Editing a minibinder against a TetR/AcrR family regulator

The starting design is an 88-residue minibinder that lays its first and fourth helices against a mostly helical, largely hydrophobic surface. That surface belongs to the target, a TetR/AcrR family transcriptional regulator C-terminal domain-containing protein from an unclassified Shimia.

Target sequence: MTKDIGVMNAFMNGSRVLIGELMRSPDFASRVNKEFAFIDAPLAEFLTGAMACGQLKKSDPNVASDRLLALFKATIFVPLLTHETSVTAPENLQSVASESVDIFLRQFAVG

Starting design: SGMEVIKAYYSLMLYSLVGSPEEQLKYILSFLDDRIENFKNSKKLSDELKKLKEDAIKEFKKKKPDVKKVRSDIFKFYNSNKPELLSQ

A model of the two together, with the target as the first chain:
């Protein structure tokens, strides 16, 4: 039996019933936290390098990574929790990616 | 530049978290093809990216593709090659 279905994968491929069952799971918060930590750690590592070479303002790379991920959470993840699946349309994903990075770079880019 | 790499990283993250397996593979291949062309003057980087592309194709032929592994391998490439990627 497959031990874990990723939270994002369940929301993209699951029915409303499956998503409801996942959210009622006593370890739901832990699974969500693991999913984002698995993304957050490599991103923070990369941002550390960009700060060290002077392309980004030096700051706490974990906070910077959290800020960039927060933009995804607000524009994609939270709407998916309420079953707004149109947020995954290709045009919206392109817009979210571009706008999120622009917002992030206004705060953190050196130039 | 580092900024373009951050944009690419974030886009890869987005598509790897959402989308059907078919949509995810389509984006990953397009992403890797673009990166291979961008680094065509570096045999080391382009060969590593071509290997990542081959591995992604192989993974998505499986009954239950593991997109997290494909994404993780690409992120590892970025973190292993920071000096070269950030020097531009």
């Amino acid at each position: 039996m497959t031990k874990d279905i990723g939270v994002m994968n369940a929301f993209m491929n699951g029915s409303r019933v499956l998503i409801g069952e996942l959210m009622r799971s006593p370890d739901f918060a832990s699974r969500v936290n693991k999913e984002f930590a698995f993304i957050d750690a490599p991103l923070a590592e990369f941002l550390t390098g960009a700060m060290a070479c002077g392309q980004l303002k030096k700051s706490d790379p974990n906070v910077a990574s959290d800020r960039l991920l927060a933009l995804f959470k607000a524009t994609i993840f939270v709407p998916l929790l309420t079953h707004e699946t149109s947020v995954t349309a290709p045009e919206n994903l392109q817009s979210v990616a571009s706008e999120s990075v622009d917002i992030f770079l206004r705060q953190f880019a050196v130039g | 530049s580092g900024m373009e790499v951050i944009k690419a990283y974030y886009s890869l993250m987005l598509y790897s978290l959402v989308g059907s397996p078919e949509e995810q593979l389509k984006y990953i291949l397009s992403f890797l093809d673009d990166r291979i062309e961008n680094f065509k003057n570096s045999k080391k980087l382009s060969d590593e990216l071509k290997k990542l592309k081959e591995d992604a194709i192989k993974e998505f032929k499986k009954k239950k593709p593991d997109v997290k592994k494909v994404r993780s391998d690409i992120f590892k490439f970025y973190n292993s090659n920071k000096p070269e990627l950030l020097s531009q």

The binder's helix 1 presents Ile6, Tyr10, Met13 and Leu14 to target residues including Phe46, Leu68 and Phe72, and the following loop adds Leu17 and Val18. Helix 4 runs along the target from Glu35 to Gln55. All structures and outcomes here are computed, with each verdict resting on a model's assessment of the interface and no laboratory measurement. Every step edits the binder's parent sequence, meaning the best design so far.

1. What happens with Tyr10Ser and Lys82Arg? Tyr10 nestles among target Leu68, Ala97 and Val101 and hydrogen-bonds to Ser100 and the target backbone, while Lys82 in helix 4 forms a salt bridge with target Glu45. The variant ranks worse. The binder shifts, leaving Ser10 against target Val101 and Arg82 against Gly49, without the salt bridge. Lost hydrophobic bulk is a plausible cause, though either edit could contribute.

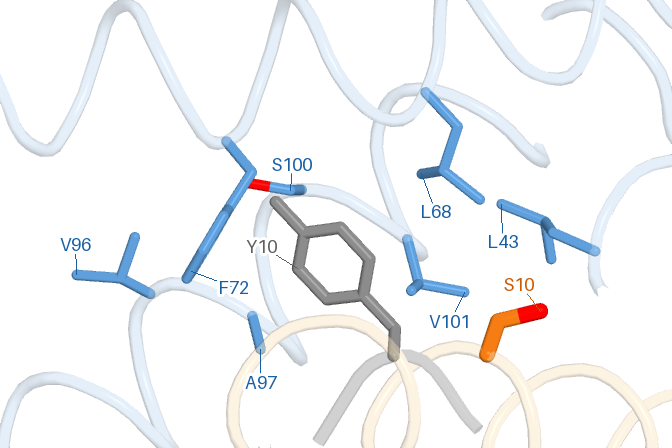
Tyr10Ser, with the old side chain in gray, the new one in orange and target residues, including Leu68, Phe72 and Val101, in blue. Dashes in these pictures mark polar contacts in a single prediction; the text follows the consensus of the predictions, so the two can differ.

2. How do Gly2Gln and Lys7Leu fare in helix 1? The backbone of Gly2 hydrogen-bonds to target Gln55, and Lys7 rests on target Val101. The pair is predicted to be severely damaging. The binder can no longer be placed reliably, so its contacts offer no explanation.

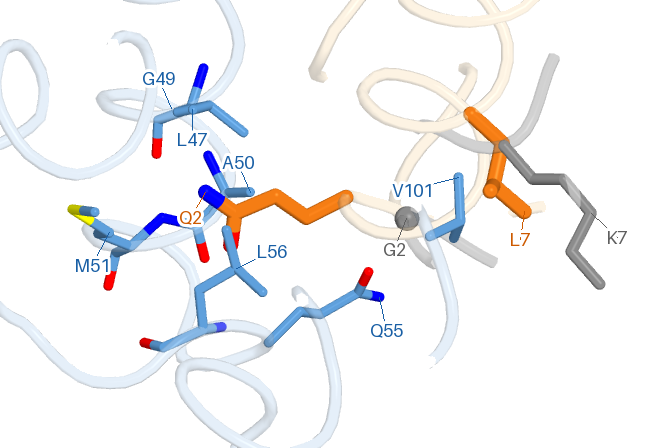
Gly2Gln and Lys7Leu laid onto the parent's pose, with target Gln55, Leu56 and Val101.

3. What does Asn79Arg do in helix 4? Asn79 lies against target Glu45 and Phe46 and hydrogen-bonds to the backbone of Pro42 and Phe46. The variant scores far below the parent sequence, and its position on the target is uncertain. A long, charged arginine probably cannot reproduce the close backbone bonding of a short amide.

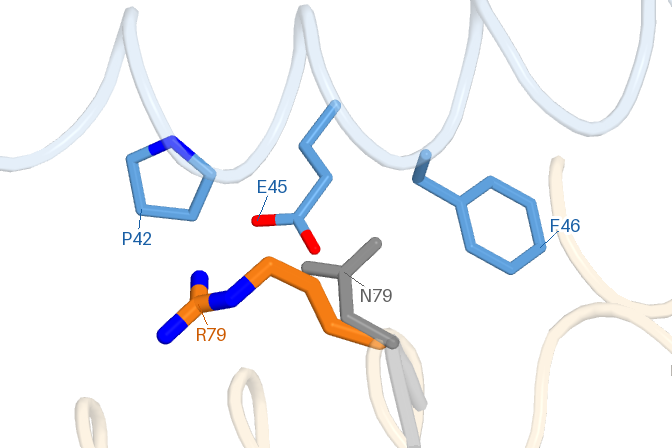
Asn79Arg laid onto the parent's pose, with target Pro42, Glu45 and Phe46.

4. What follows from Leu86Ile, near the end of helix 4? Leu86 touches target Phe46, Gly49, Ala50 and Cys53, and its backbone hydrogen-bonds to Gln55. The result is a much poorer predicted binder, with no dependable docking arrangement. Isoleucine is the same size as leucine but branches closer to the backbone, which may fit this patch or the helix badly.

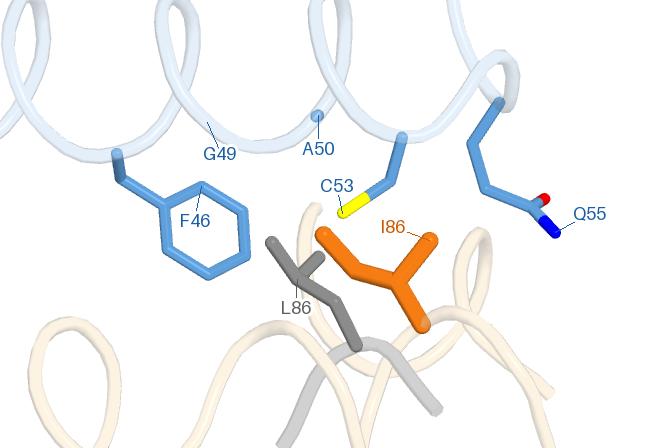
Leu86Ile beside target Phe46, Ala50 and Cys53.

5. How does helix 1 respond to Ile6Met and Tyr10Trp? Ile6 sits among target Phe46, Leu47, Leu56 and Phe104, and Tyr10 lies between target Leu68 and Val101. The variant ranks far worse and yields no trustworthy model of the complex. Both new residues are hydrophobic, so shape or crowding may be the difficulty, but their effects cannot be separated.

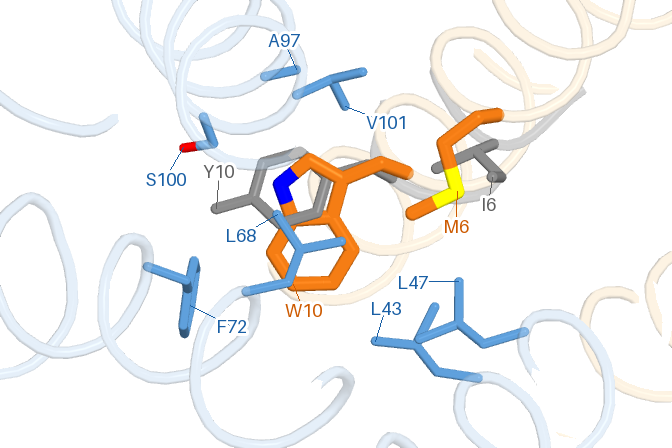
Ile6Met and Tyr10Trp among target Leu47, Leu68, Phe72 and Val101.

6. What about Lys64Glu with Asn79Leu? Lys64, in a loop, has no lasting contact with the target, whereas Asn79 bonds to the target backbone at Pro42 and Phe46. The design is predicted to bind far worse, and its placement is unresolved. Leucine's side chain cannot form those hydrogen bonds, an explanation consistent with step 3, although the charge reversal at position 64 may also matter.

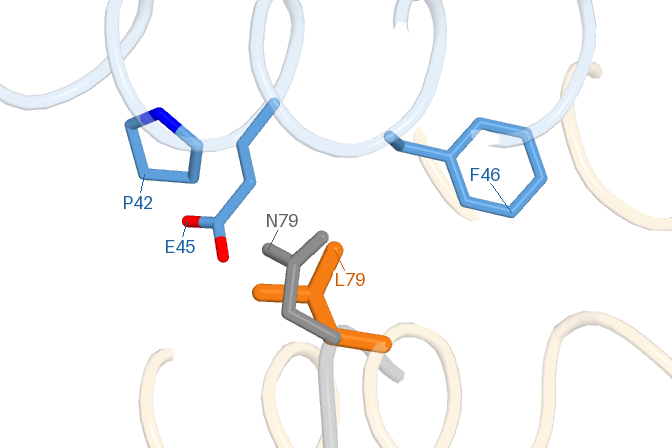
Asn79Leu beside target Pro42, Glu45 and Phe46.

7. What comes of Leu17Val and Leu86Val? Leu17 reaches from its loop to target Met8, Ile39 and Phe72, and Leu86 covers the patch around target Ala50. Together the edits are predicted to be very damaging, leaving no credible binding geometry. Shorter side chains may fail to reach either patch, and valine branches early, as isoleucine does in step 4. Neither edit is tested alone.

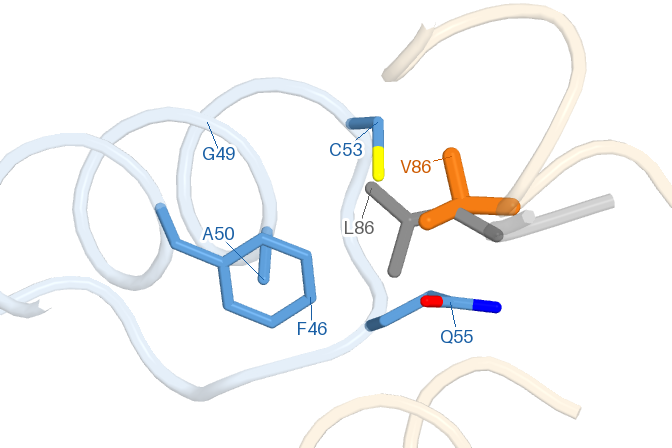
Leu86Val beside target Phe46, Ala50 and Cys53.

8. What is the effect of Tyr15Thr, at the end of helix 1? Tyr15 leans on target Leu93 and hydrogen-bonds to the backbone of Pro90. The variant scores below the parent sequence. Thr15 still meets target Leu93 but loses the bond, probably because its hydroxyl sits on too short a side chain to span the gap.

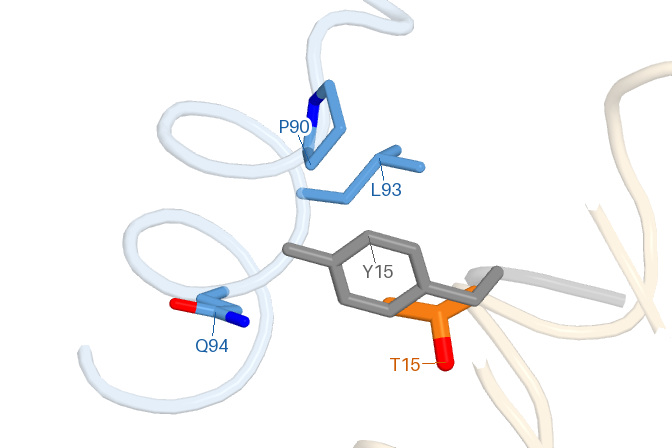
Tyr15Thr with target Pro90, Leu93 and Gln94.

9. How does the design fare with Ile6Gln and Met13Gln? Ile6 occupies the hydrophobic patch around target Phe46 and Leu56, and Met13 contacts target Ile39, Leu69 and Phe72. It ranks far worse. In a shifted pose, Gln6 only grazes target Ala50, Gln55 and Leu105, while Gln13 moves to target Phe46. Burying polar amides against nonpolar surface is probably costly, though each edit's share is unknown.

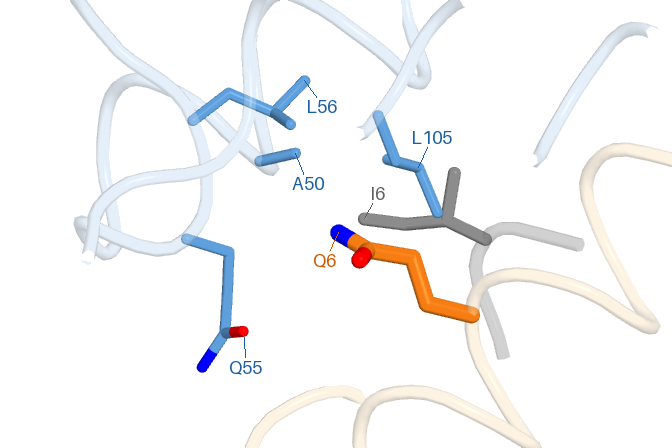
Ile6Gln, with the old binder laid onto the new pose, near target Ala50, Gln55, Leu56 and Leu105.

10. What do Leu14Asp and Arg71Gln change? Leu14 fits against target Phe72, Val96 and Ala97, while Arg71 in helix 4 just brushes target Ile39. This is a poorer predicted binder. The pose moves, Asp14 keeps only target Phe72, and Gln71 meets target Phe38. A charge in a hydrophobic site seems the likelier cause, but the pair does not isolate it.

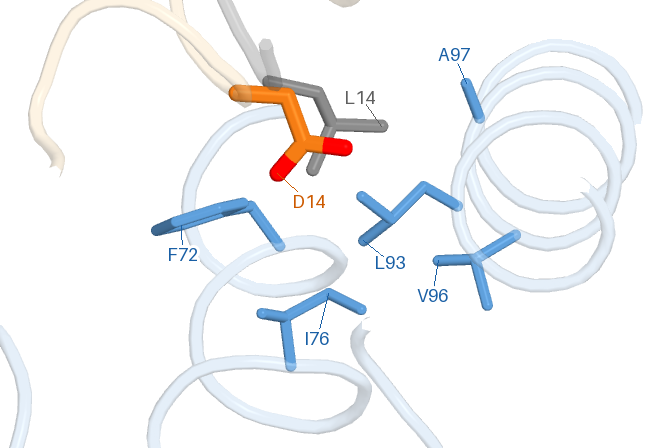
Leu14Asp among target Phe72, Val96 and Ala97.

11. What happens with Leu86Phe? Leu86 lies over target Phe46, Gly49, Ala50 and Cys53, with a backbone hydrogen bond to Gln55. The edit is predicted to be advantageous and enters the parent sequence. Phe86 contacts target Phe46, Ala50, Cys53 and Gln55, although binder positions 2 and 86 both lose their backbone bonds to Gln55. A broad ring may cover this patch better than leucine, while avoiding the early branching of isoleucine and valine.

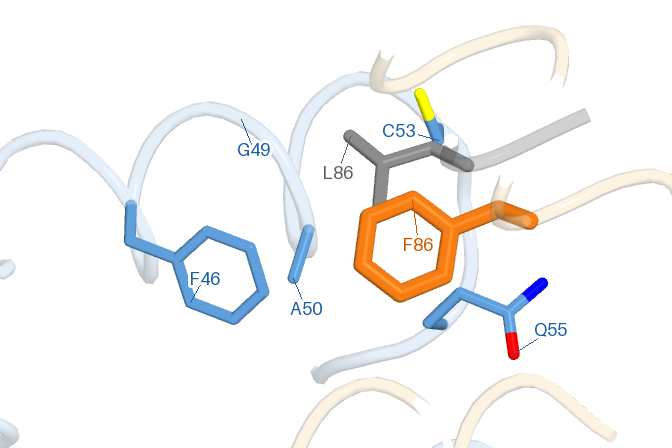
Leu86Phe beside target Phe46, Ala50, Cys53 and Gln55.

12. How do Tyr15Gln and Val18Phe fare together? Tyr15 touches target Pro90 and Leu93 and bonds to the Pro90 backbone, while the loop's Val18 meets target Met12, Phe72, Thr88 and Leu93. The variant ranks better, and both edits are carried forward. Gln15 preserves the hydrogen bond that threonine lost. Phe18 gives up target Met12 but reaches Ile76 and Leu80, and binder Ser11 gains a hydrogen bond to target Gln94. Fuller hydrophobic packing with polar reach retained could explain the gain, which belongs to the pair.

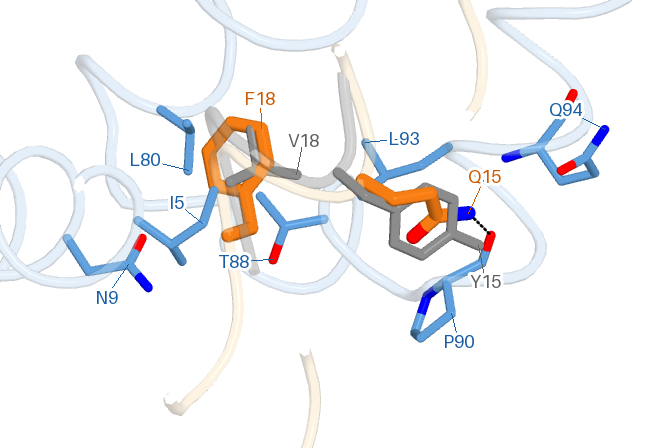
Tyr15Gln and Val18Phe with target Leu80, Thr88, Pro90 and Leu93.

13. What does Ser11Ile do in helix 1? Ser11 now hydrogen-bonds to target Gln94. The variant is predicted to bind worse. Ile11 touches target Gln94 and Ala97 but cannot make that bond, suggesting that a small polar residue suits this spot better than a branched hydrophobic one.

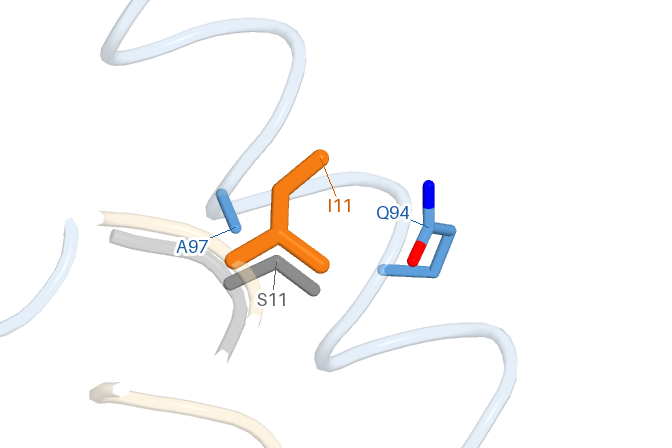
Ser11Ile beside target Gln94 and Ala97.

14. What is the effect of Tyr10Leu? In the parent sequence, Tyr10 contacts target Leu43, Leu68, Leu69, Ala97, Ser100 and Val101 and bonds to the Leu68 backbone. The edit is predicted to be tolerated, ranking about level, and the parent keeps tyrosine. The binder shifts so that Leu10 meets target Phe46, Leu68, Val101 and Phe104. Hydrophobic packing apparently can make up for the lost hydrogen bond, an option that serine lacks.

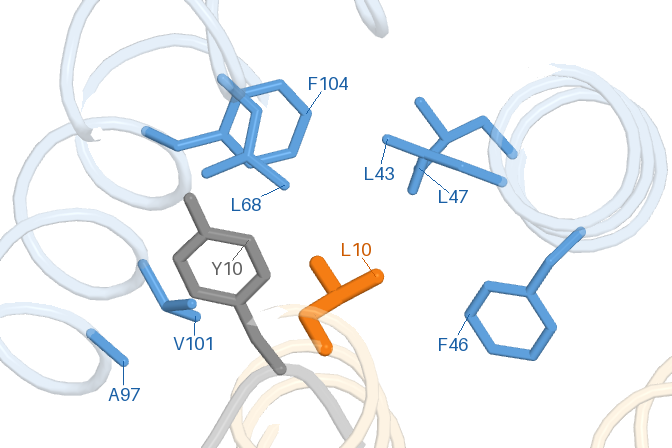
Tyr10Leu among target Phe46, Leu68, Val101 and Phe104.

15. What comes of Gly2Thr with Phe86Leu? Gly2 now makes only glancing contact with target Gln55, while Phe86 spans target Phe46, Ala50, Cys53 and Gln55. The variant scores far below the parent sequence. Thr2 gains a hydrogen bond to target Gln55, but Leu86 reaches only Ala50 and Gln55, and binder Gln15 loses its bond to target Pro90. Removing the ring probably contributes, given step 11, but replacing glycine may also be costly.

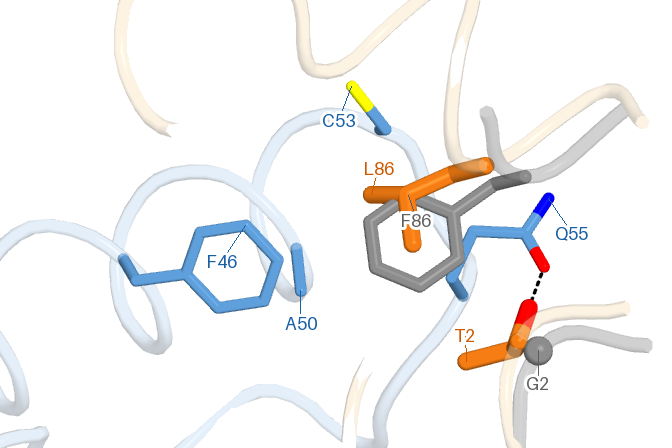
Gly2Thr and Phe86Leu with target Phe46, Ala50, Cys53 and Gln55.

16. How does helix 1 respond to Met3Gln and Lys7Arg? Met3 rests on target Leu105, and Lys7 touches target Val101 while forming a salt bridge with Asp102. The variant is a better predicted binder, and both edits are kept. Gln3 stays on target Leu105. Arg7 retains lysine's contacts and adds a hydrogen bond to the backbone of target Ser98, while binder Ser11 loses its bond to target Gln94. Arginine's ability to engage several partners may help, though Gln3 could share the credit.

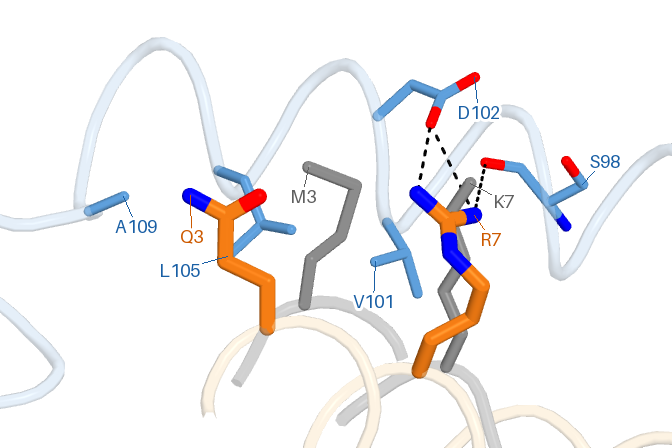
Met3Gln and Lys7Arg with target Ser98, Val101, Asp102 and Leu105.

The best design overall carries Met3Gln, Lys7Arg, Tyr15Gln, Val18Phe and Leu86Phe. It ranks far better than the start, and its interface is predicted with confidence.

Final design: SGQEVIRAYYSLMLQSLFGSPEEQLKYILSFLDDRIENFKNSKKLSDELKKLKEDAIKEFKKKKPDVKKVRSDIFKFYNSNKPELFSQ

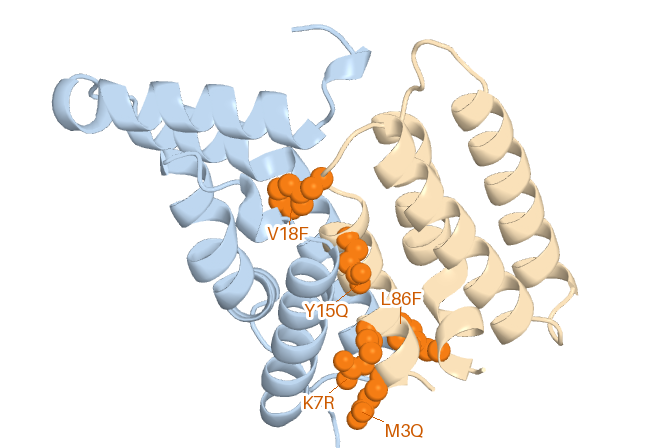
The whole final complex, with the target in pale blue, the binder in pale orange and side chains that differ from the start as orange spheres.

What does this target want from a binder? The predictions favor a hydrophobic face on helix 1 and its loop, built from Ile6, Tyr10, Met13, Leu14, Leu17 and Phe18, with leucine an acceptable alternative at position 10. On helix 4 they favor the short amide of Asn79 against the target backbone at Phe46, and the ring of Phe86 over target Ala50 and Cys53. Single edits support both of those helix 4 preferences.

Around that core, the predictions favor polar binder residues of suitable length: a small serine at 11, a longer side chain such as glutamine at 15, and arginine at 7 facing target Asp102. The gains with Gln15 and Phe18, and with Gln3 and Arg7, are known only as pairs.

The predictions weigh against early branching at binder position 86, replacing Asn79, isoleucine at 11 and threonine at 15. More tentatively, because the edits come in pairs, they also disfavor replacing Gly2, enlarging or reshaping positions 6 and 10 together, and putting polar or charged side chains in place of the hydrophobic ones at 6, 10, 13 and 14.